# Reshaping a nanobody against bacterial RNA pyrophosphohydrolase

The target, a bacterial RNA pyrophosphohydrolase: MMKFRPNVAAVILNQHGDKILMFHRVDGRRKGWQFPQGGVDPGETEEQAILRELNEEIGTNNVKILKQSSKRTRYQFPKAVLKRMQQKNRWRKYWGQEQRWFLIQLNQGTETLSLSNKGHKQEFDRFKWMRPKVGLRKVVRFKRKAYRKGLKRLGVI

The starting nanobody: EVQLVESGGGLVQPGGSLRLSCTTSTSLFSLNVLGWYRQAPGKQRELVASILDDGLLIYADSMKGRFTISRDNARNTVFLEMNNLTTEDTAVYYCNAIRLRRGGRREDYWGQGTQVTVSS

Structure prediction before any mutation:
Amino acid sequence: MMKFRPNVAAVILNQHGDKILMFHRVDGRRKGWQFPQGGVDPGETEEQAILRELNEEIGTNNVKILKQSSKRTRYQFPKAVLKRMQQKNRWRKYWGQEQRWFLIQLNQGTETLSLSNKGHKQEFDRFKWMRPKVGLRKVVRFKRKAYRKGLKRLGVI
Amino acid sequence: EVQLVESGGGLVQPGGSLRLSCTTSTSLFSLNVLGWYRQAPGKQRELVASILDDGLLIYADSMKGRFTISRDNARNTVFLEMNNLTTEDTAVYYCNAIRLRRGGRREDYWGQGTQVTVSS
């Protein structure tokens, strides 16, 4: 029985619509760039989850949600990750993540973002505006196809 | 260019209700996001509620359960029903519309605002 963890992801778009804000994971390698993302908690709607995740990971939920994807995307964890998860005594095992995508605009400039927020583990150490094609090249390979689909469904590419 | 005209503001006592209206100069179907914002004296403009073109409703946490956004497509009108008003709801309320163009470029339209004053 294959299960995918419910998840949400944010694509933050600049005013001109030509660049997306990418975030680099703490201790990430060269391909450690991603979008803000996180799990959907029990009792939480997907839009509630993305606003909570933005507040926790980048220090603000002062945003406009412009669009949500009509479908979710999936990606599987690499085999090595799956093997480690299967060795754990867990009631439920996730084979990957299933993500709803949100197109987001910040209401304020990036100078107001905070990557270190009290009570929350720091997820990202820096951010950069990138053209979508450039951003996709900097994502770990096993997420890249899902990220490309997400961007397409939001009309970014 | 899209024009937005708000109406329905005024003076109301605490505990009262108001319905704000925003009439657009174009079909609501041509707009991707419709919303209401407010700005109290000395404060920044803040989201009250928005509705996406697929029907998704988004409310600021403080408005949950008291305010309702809706739309009448036949009349090109967006509404904000406000109940259980308090003096903290006193603000100028602005209608907002966003049109998304190809490539993600955004056109952002605002009305002139309507004053809501909650006072005994």

The site centres on the target strand from K64 to Q68, with strand residues L13 and Q105, the Q15–G17 loop and helical E47 nearby. At the start, the nanobody's V33, L52, I98 and L100 surround target L66, and its D108 forms a salt bridge with target K64. Numbering runs sequentially along each chain, without an antibody scheme.

All structures and binding effects here are computed, not measured. Each swap is made on the working design, the best so far, which is initially the starting nanobody.

## 1. L100Y

What does L100Y do in CDR3?

The modelled interaction gets much weaker. Leucine rests against target L66, while the tyrosine design has no reliable pose. A long, rigid ring may fit poorly where the two leucines meet.

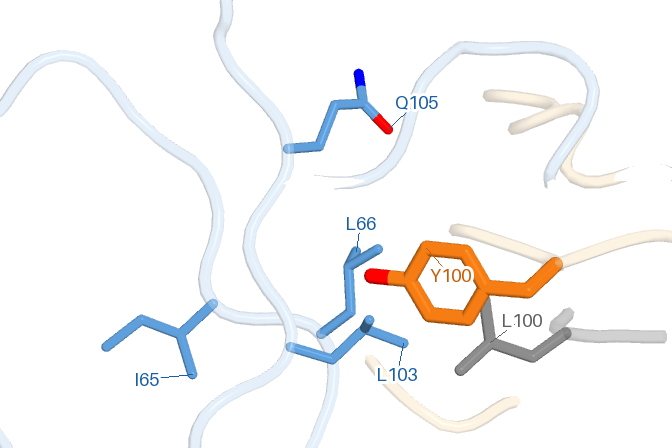
L100Y overlaid on the earlier pose near target I65, L66, L103 and Q105, with the old side chain gray, the new one orange and target residues blue. Only one of the repeated predictions is pictured each time, with dashes for its possible hydrogen bonds; a bond that most other predictions lack is treated as absent in the text.

## 2. L57Y

How does L57Y fare in CDR2?

It greatly weakens the modelled interaction. Leucine only grazes target E47, yet with tyrosine the nanobody cannot be placed with confidence. So faint a contact does not explain the loss.

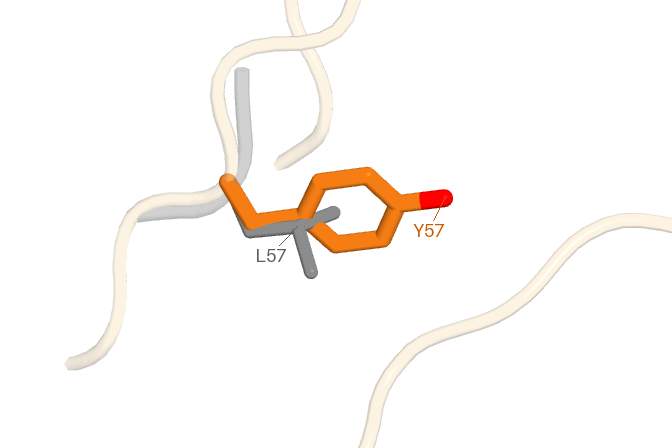
L57Y overlaid on the earlier pose, with no target residue close enough to draw.

## 3. L100F

What about L100F, a ring without the hydroxyl?

The modelled interaction is again far weaker, and no dependable pose replaces leucine's contact with target L66. Since both rings lose, size or shape is a likelier cause than tyrosine's hydroxyl.

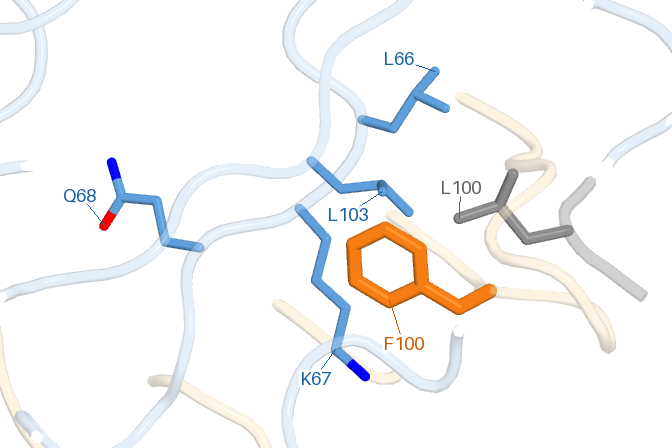
L100F beside target L66, K67, Q68 and L103.

## 4. R106E

What happens when R106E reverses a CDR3 charge?

The modelled interaction weakens sharply. Arginine lies against target Q105 and hydrogen-bonds to it, whereas the glutamate design's placement is uncertain. A shorter, acidic side chain may give up that contact while bringing a charge near nonpolar surface.

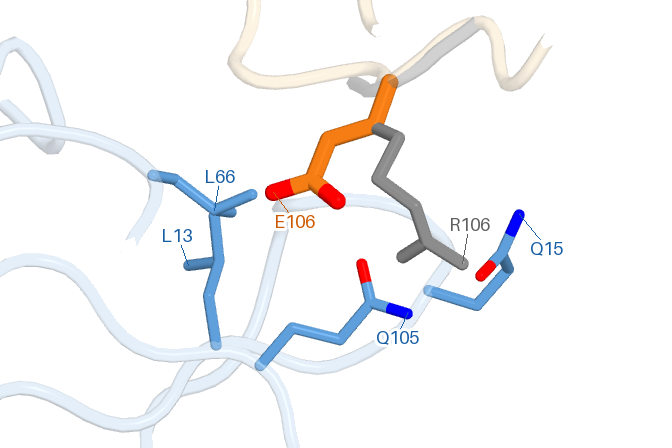
R106E overlaid on the earlier pose near target L13, Q15, L66 and Q105.

## 5. L52M

How does L52M, one hydrophobic residue for another, affect CDR2?

It leaves the modelled interaction much weaker. Leucine sits across target I65, L66 and K67, and methionine yields no trustworthy pose. This patch may need leucine's branched shape as well as its hydrophobicity.

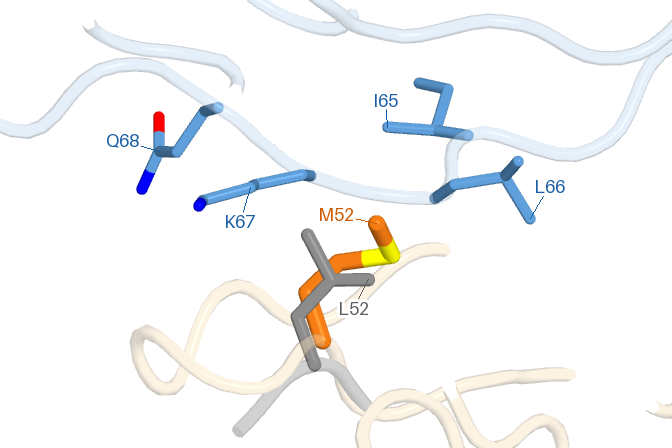
L52M overlaid on the earlier pose along target I65 to Q68.

## 6. L56V

What follows from shortening a CDR2 side chain with L56V?

The modelled interaction becomes far weaker. Leucine leans on target E47 and Q68, whose side chains offer carbon stems as well as polar tips. Valine may lack the reach or shape to do likewise, though there is no firm pose to check.

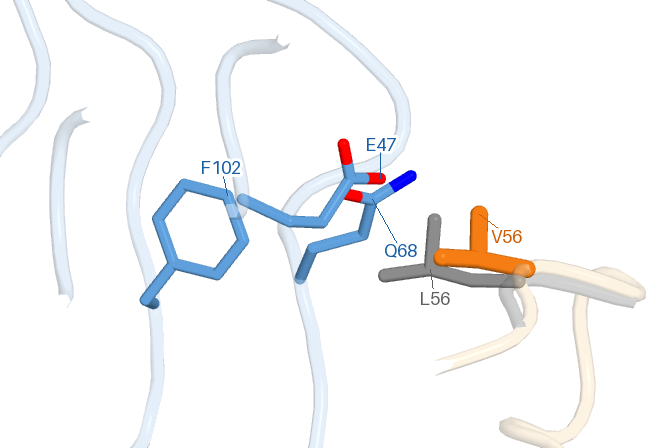
L56V beside target E47, Q68 and F102.

## 7. R105Y

What is the effect of R105Y in CDR3?

A much weaker modelled interaction results. Arginine merely brushes target H16 and G17, and the tyrosine design has no clear placement. These contacts leave the size of the drop unexplained.

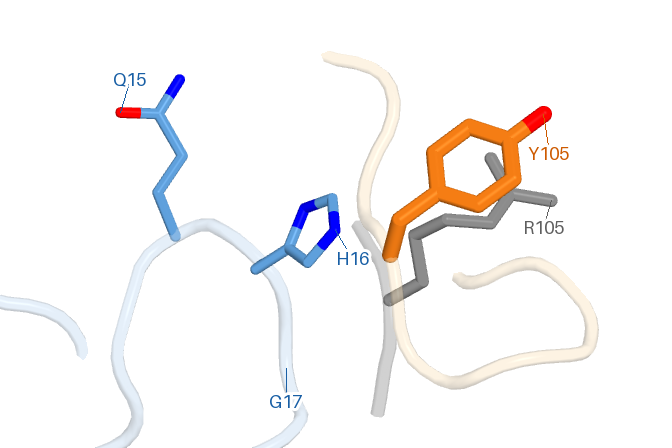
R105Y beside target Q15, H16 and G17.

## 8. R105N

How does the small, polar side chain of R105N compare?

Here too the modelled interaction is far weaker than the working design's, with an unresolved pose. Both replacements remove a positive charge and a long, flexible chain, so either may matter more than the light touch on target H16 and G17 suggests.

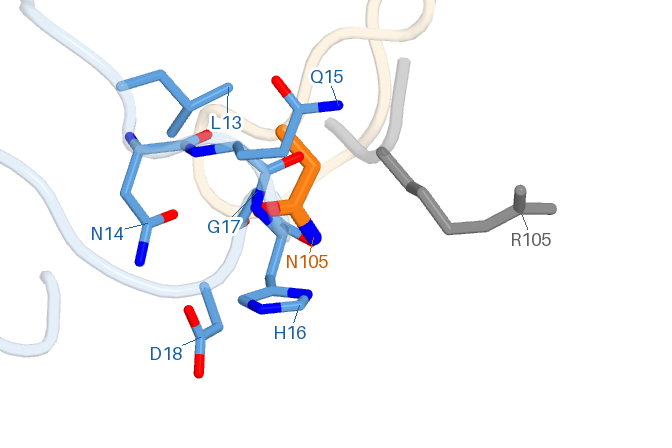
R105N overlaid on the earlier pose along target L13 to D18.

## 9. V33D

What does V33D do in CDR1?

It makes the modelled interaction much weaker. Valine contacts target L66, while aspartate gives no reliable arrangement. Burying a carboxylate against leucine probably strips away its water without supplying a polar partner.

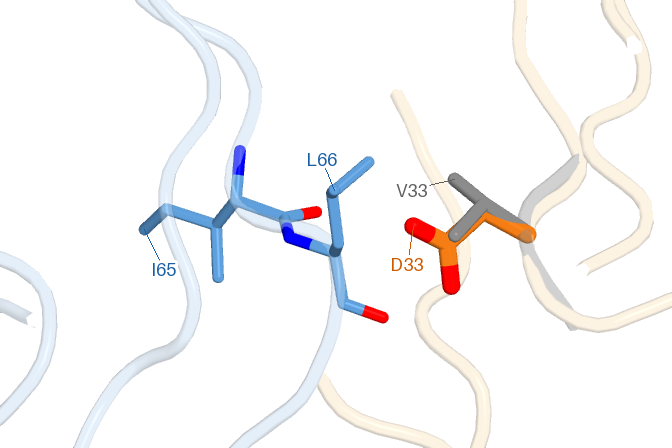
V33D overlaid on the earlier pose near target I65 and L66.

## 10. R106I

What happens when R106I exchanges a charge for a branched hydrocarbon?

The modelled interaction gets stronger, and this becomes the working design. Arginine's hydrogen bond to target Q105 goes, but isoleucine still lies against Q105 and also meets target L66. Its backbone hydrogen-bonds to the backbone of target Q15. Nonpolar packing appears to suit this spot better than either charge.

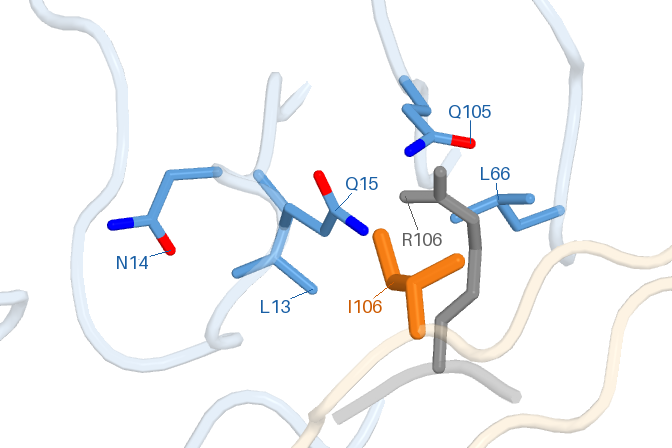
R106I among target L13, N14, Q15, L66 and Q105.

## 11. V33W

With I106 in place, how does V33W fare?

The modelled interaction weakens greatly. Valine's contact with target L66 gives way to an uncertain pose. Tryptophan's broad, fused rings may be the wrong shape for the space beside the strand.

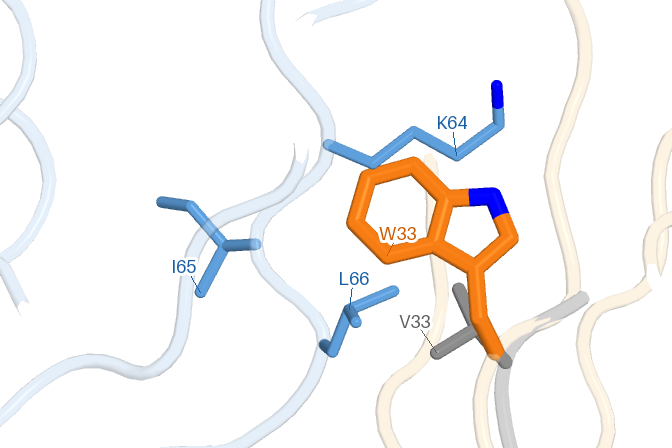
V33W beside target K64, I65 and L66.

## 12. I58V

What does removing one carbon with I58V do in CDR2?

The modelled interaction stays about the same, and the working design keeps I58. Both side chains rest on target I65, so the extra carbon seems to contribute little.

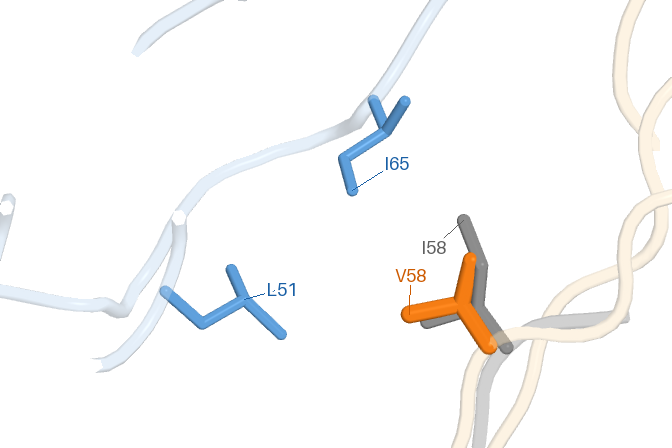
I58V beside target L51 and I65.

## 13. I106A

What comes of trimming a CDR3 side chain with I106A?

The modelled interaction gets far weaker. Alanine only skims target Q15, L66 and Q105, losing both isoleucine's packing and the backbone hydrogen bond to Q15. Alanine has the same backbone groups, which suggests that the larger side chain helps hold them in position.

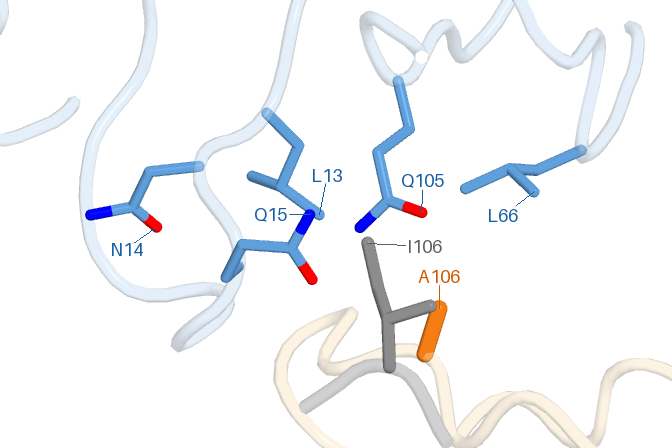
I106A among target L13, N14, Q15, L66 and Q105.

## 14. V33Y

How does V33Y play out in CDR1?

It strengthens the modelled interaction and joins R106I in the working design. Where valine meets only target L66, tyrosine spans K64, I65 and L66. A single, uncharged ring plausibly covers more of the strand without tryptophan's width or aspartate's burial cost.

Elsewhere, binder L56 gains contact with target E47, while binder I106 loses its backbone bond to Q15 and its packing against L66 and Q105. The predicted gain comes despite those losses.

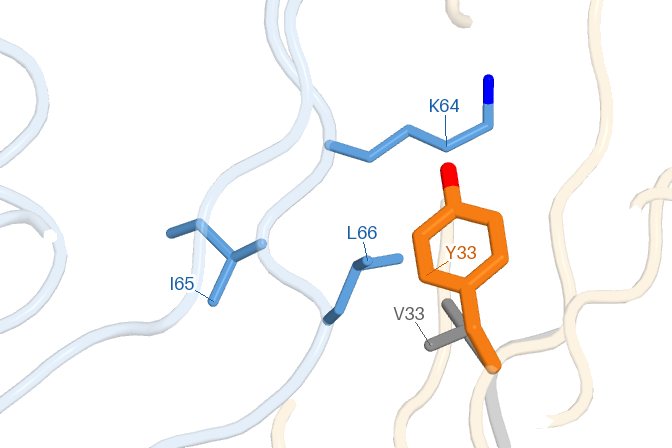
V33Y beside target K64, I65 and L66.

## 15. G104M

What happens when G104M adds a side chain to CDR3?

The modelled interaction grows stronger, so the swap is carried forward. Glycine hardly reaches target H16 and G17, whereas methionine settles against L13, G17 and G155. Binder I106 regains its backbone bond to target Q15, with further hydrogen bonding and packing there, although binder Q44 loses a hydrogen bond to target Q108. The flexible, nonpolar methionine may anchor the loop on surface that glycine leaves uncovered.

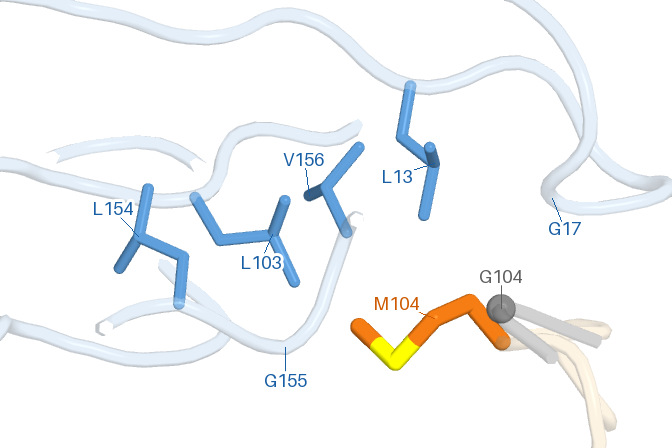
G104M among target L13, G17, L103, L154, G155 and V156.

## 16. R105D

What does R105D do next to the new methionine?

The modelled interaction turns much weaker. Arginine now lies against target H16, but aspartate keeps no consistent target contact. The pose shifts, binder M104 leaves target L13, and binder I106 loses its hydrogen bonds to Q15. Together with the tyrosine and asparagine swaps, this suggests that arginine helps position this stretch of CDR3.

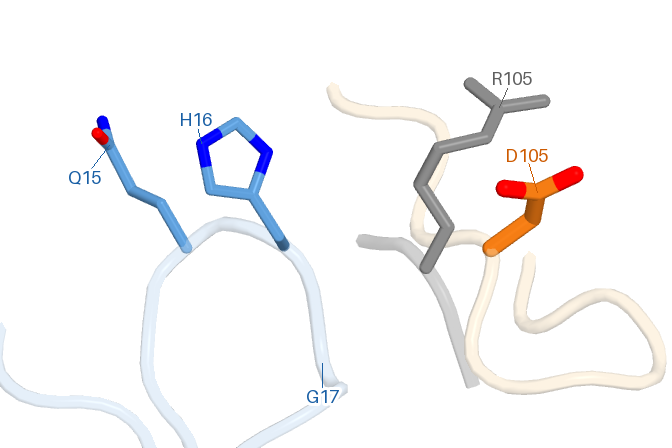
R105D beside target Q15, H16 and G17.

## 17. L56I

What is the effect of moving a side-chain branch with L56I?

The modelled interaction gets weaker, so L56 stays. Leucine at this stage contacts target Q68. Isoleucine adds E47, and binder Y37 picks up target N107. However, binder L52 loses target L66 and K67, and binder M104 loses G17. Isoleucine and valine both branch next to the backbone, which may disturb how CDR2 sits on the strand.

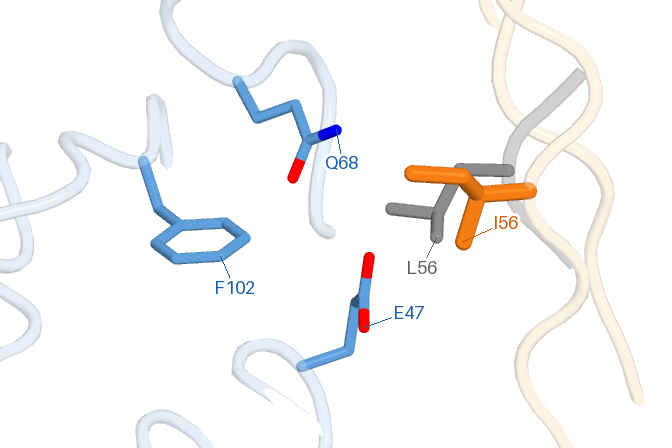
L56I beside target E47, Q68 and F102.

## What the target wants

The best design overall carries V33Y, G104M and R106I. Its modelled interaction is far stronger than the starting nanobody's, and its interface is confidently predicted.

Its sequence: EVQLVESGGGLVQPGGSLRLSCTTSTSLFSLNYLGWYRQAPGKQRELVASILDDGLLIYADSMKGRFTISRDNARNTVFLEMNNLTTEDTAVYYCNAIRLRRGMRIEDYWGQGTQVTVSS

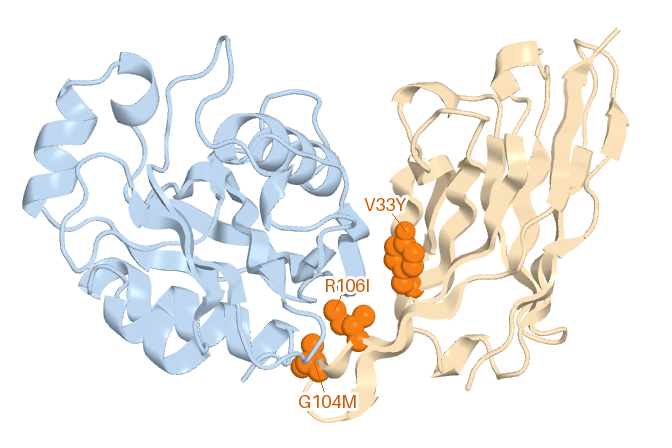
The whole final complex, with the target pale blue, the binder pale orange and the side chains changed by V33Y, G104M and R106I as orange spheres.

The predictions favor largely nonpolar cover over the target strand around L66. Binder Y33, L52 and I98 supply it, with Y37 against target K64 and D54 hydrogen-bonding to target Q68. Leucine is preferred over the alternatives tried at binder positions 52, 56, 57 and 100, while position 58 accepts isoleucine or valine.

Around target L13 and the Q15–G17 loop, they favor a long, nonpolar methionine at binder position 104, arginine at 105, and a branched, hydrophobic isoleucine at 106, whose backbone pairs with that of Q15.

On the binder, they argue against acidic residues at 33, 105 and 106, tryptophan at 33, and the aromatic rings tried at 57, 100 and 105. They also disfavor methionine at 52, branching next to the backbone at 56, asparagine at 105 and a side chain as small as alanine at 106.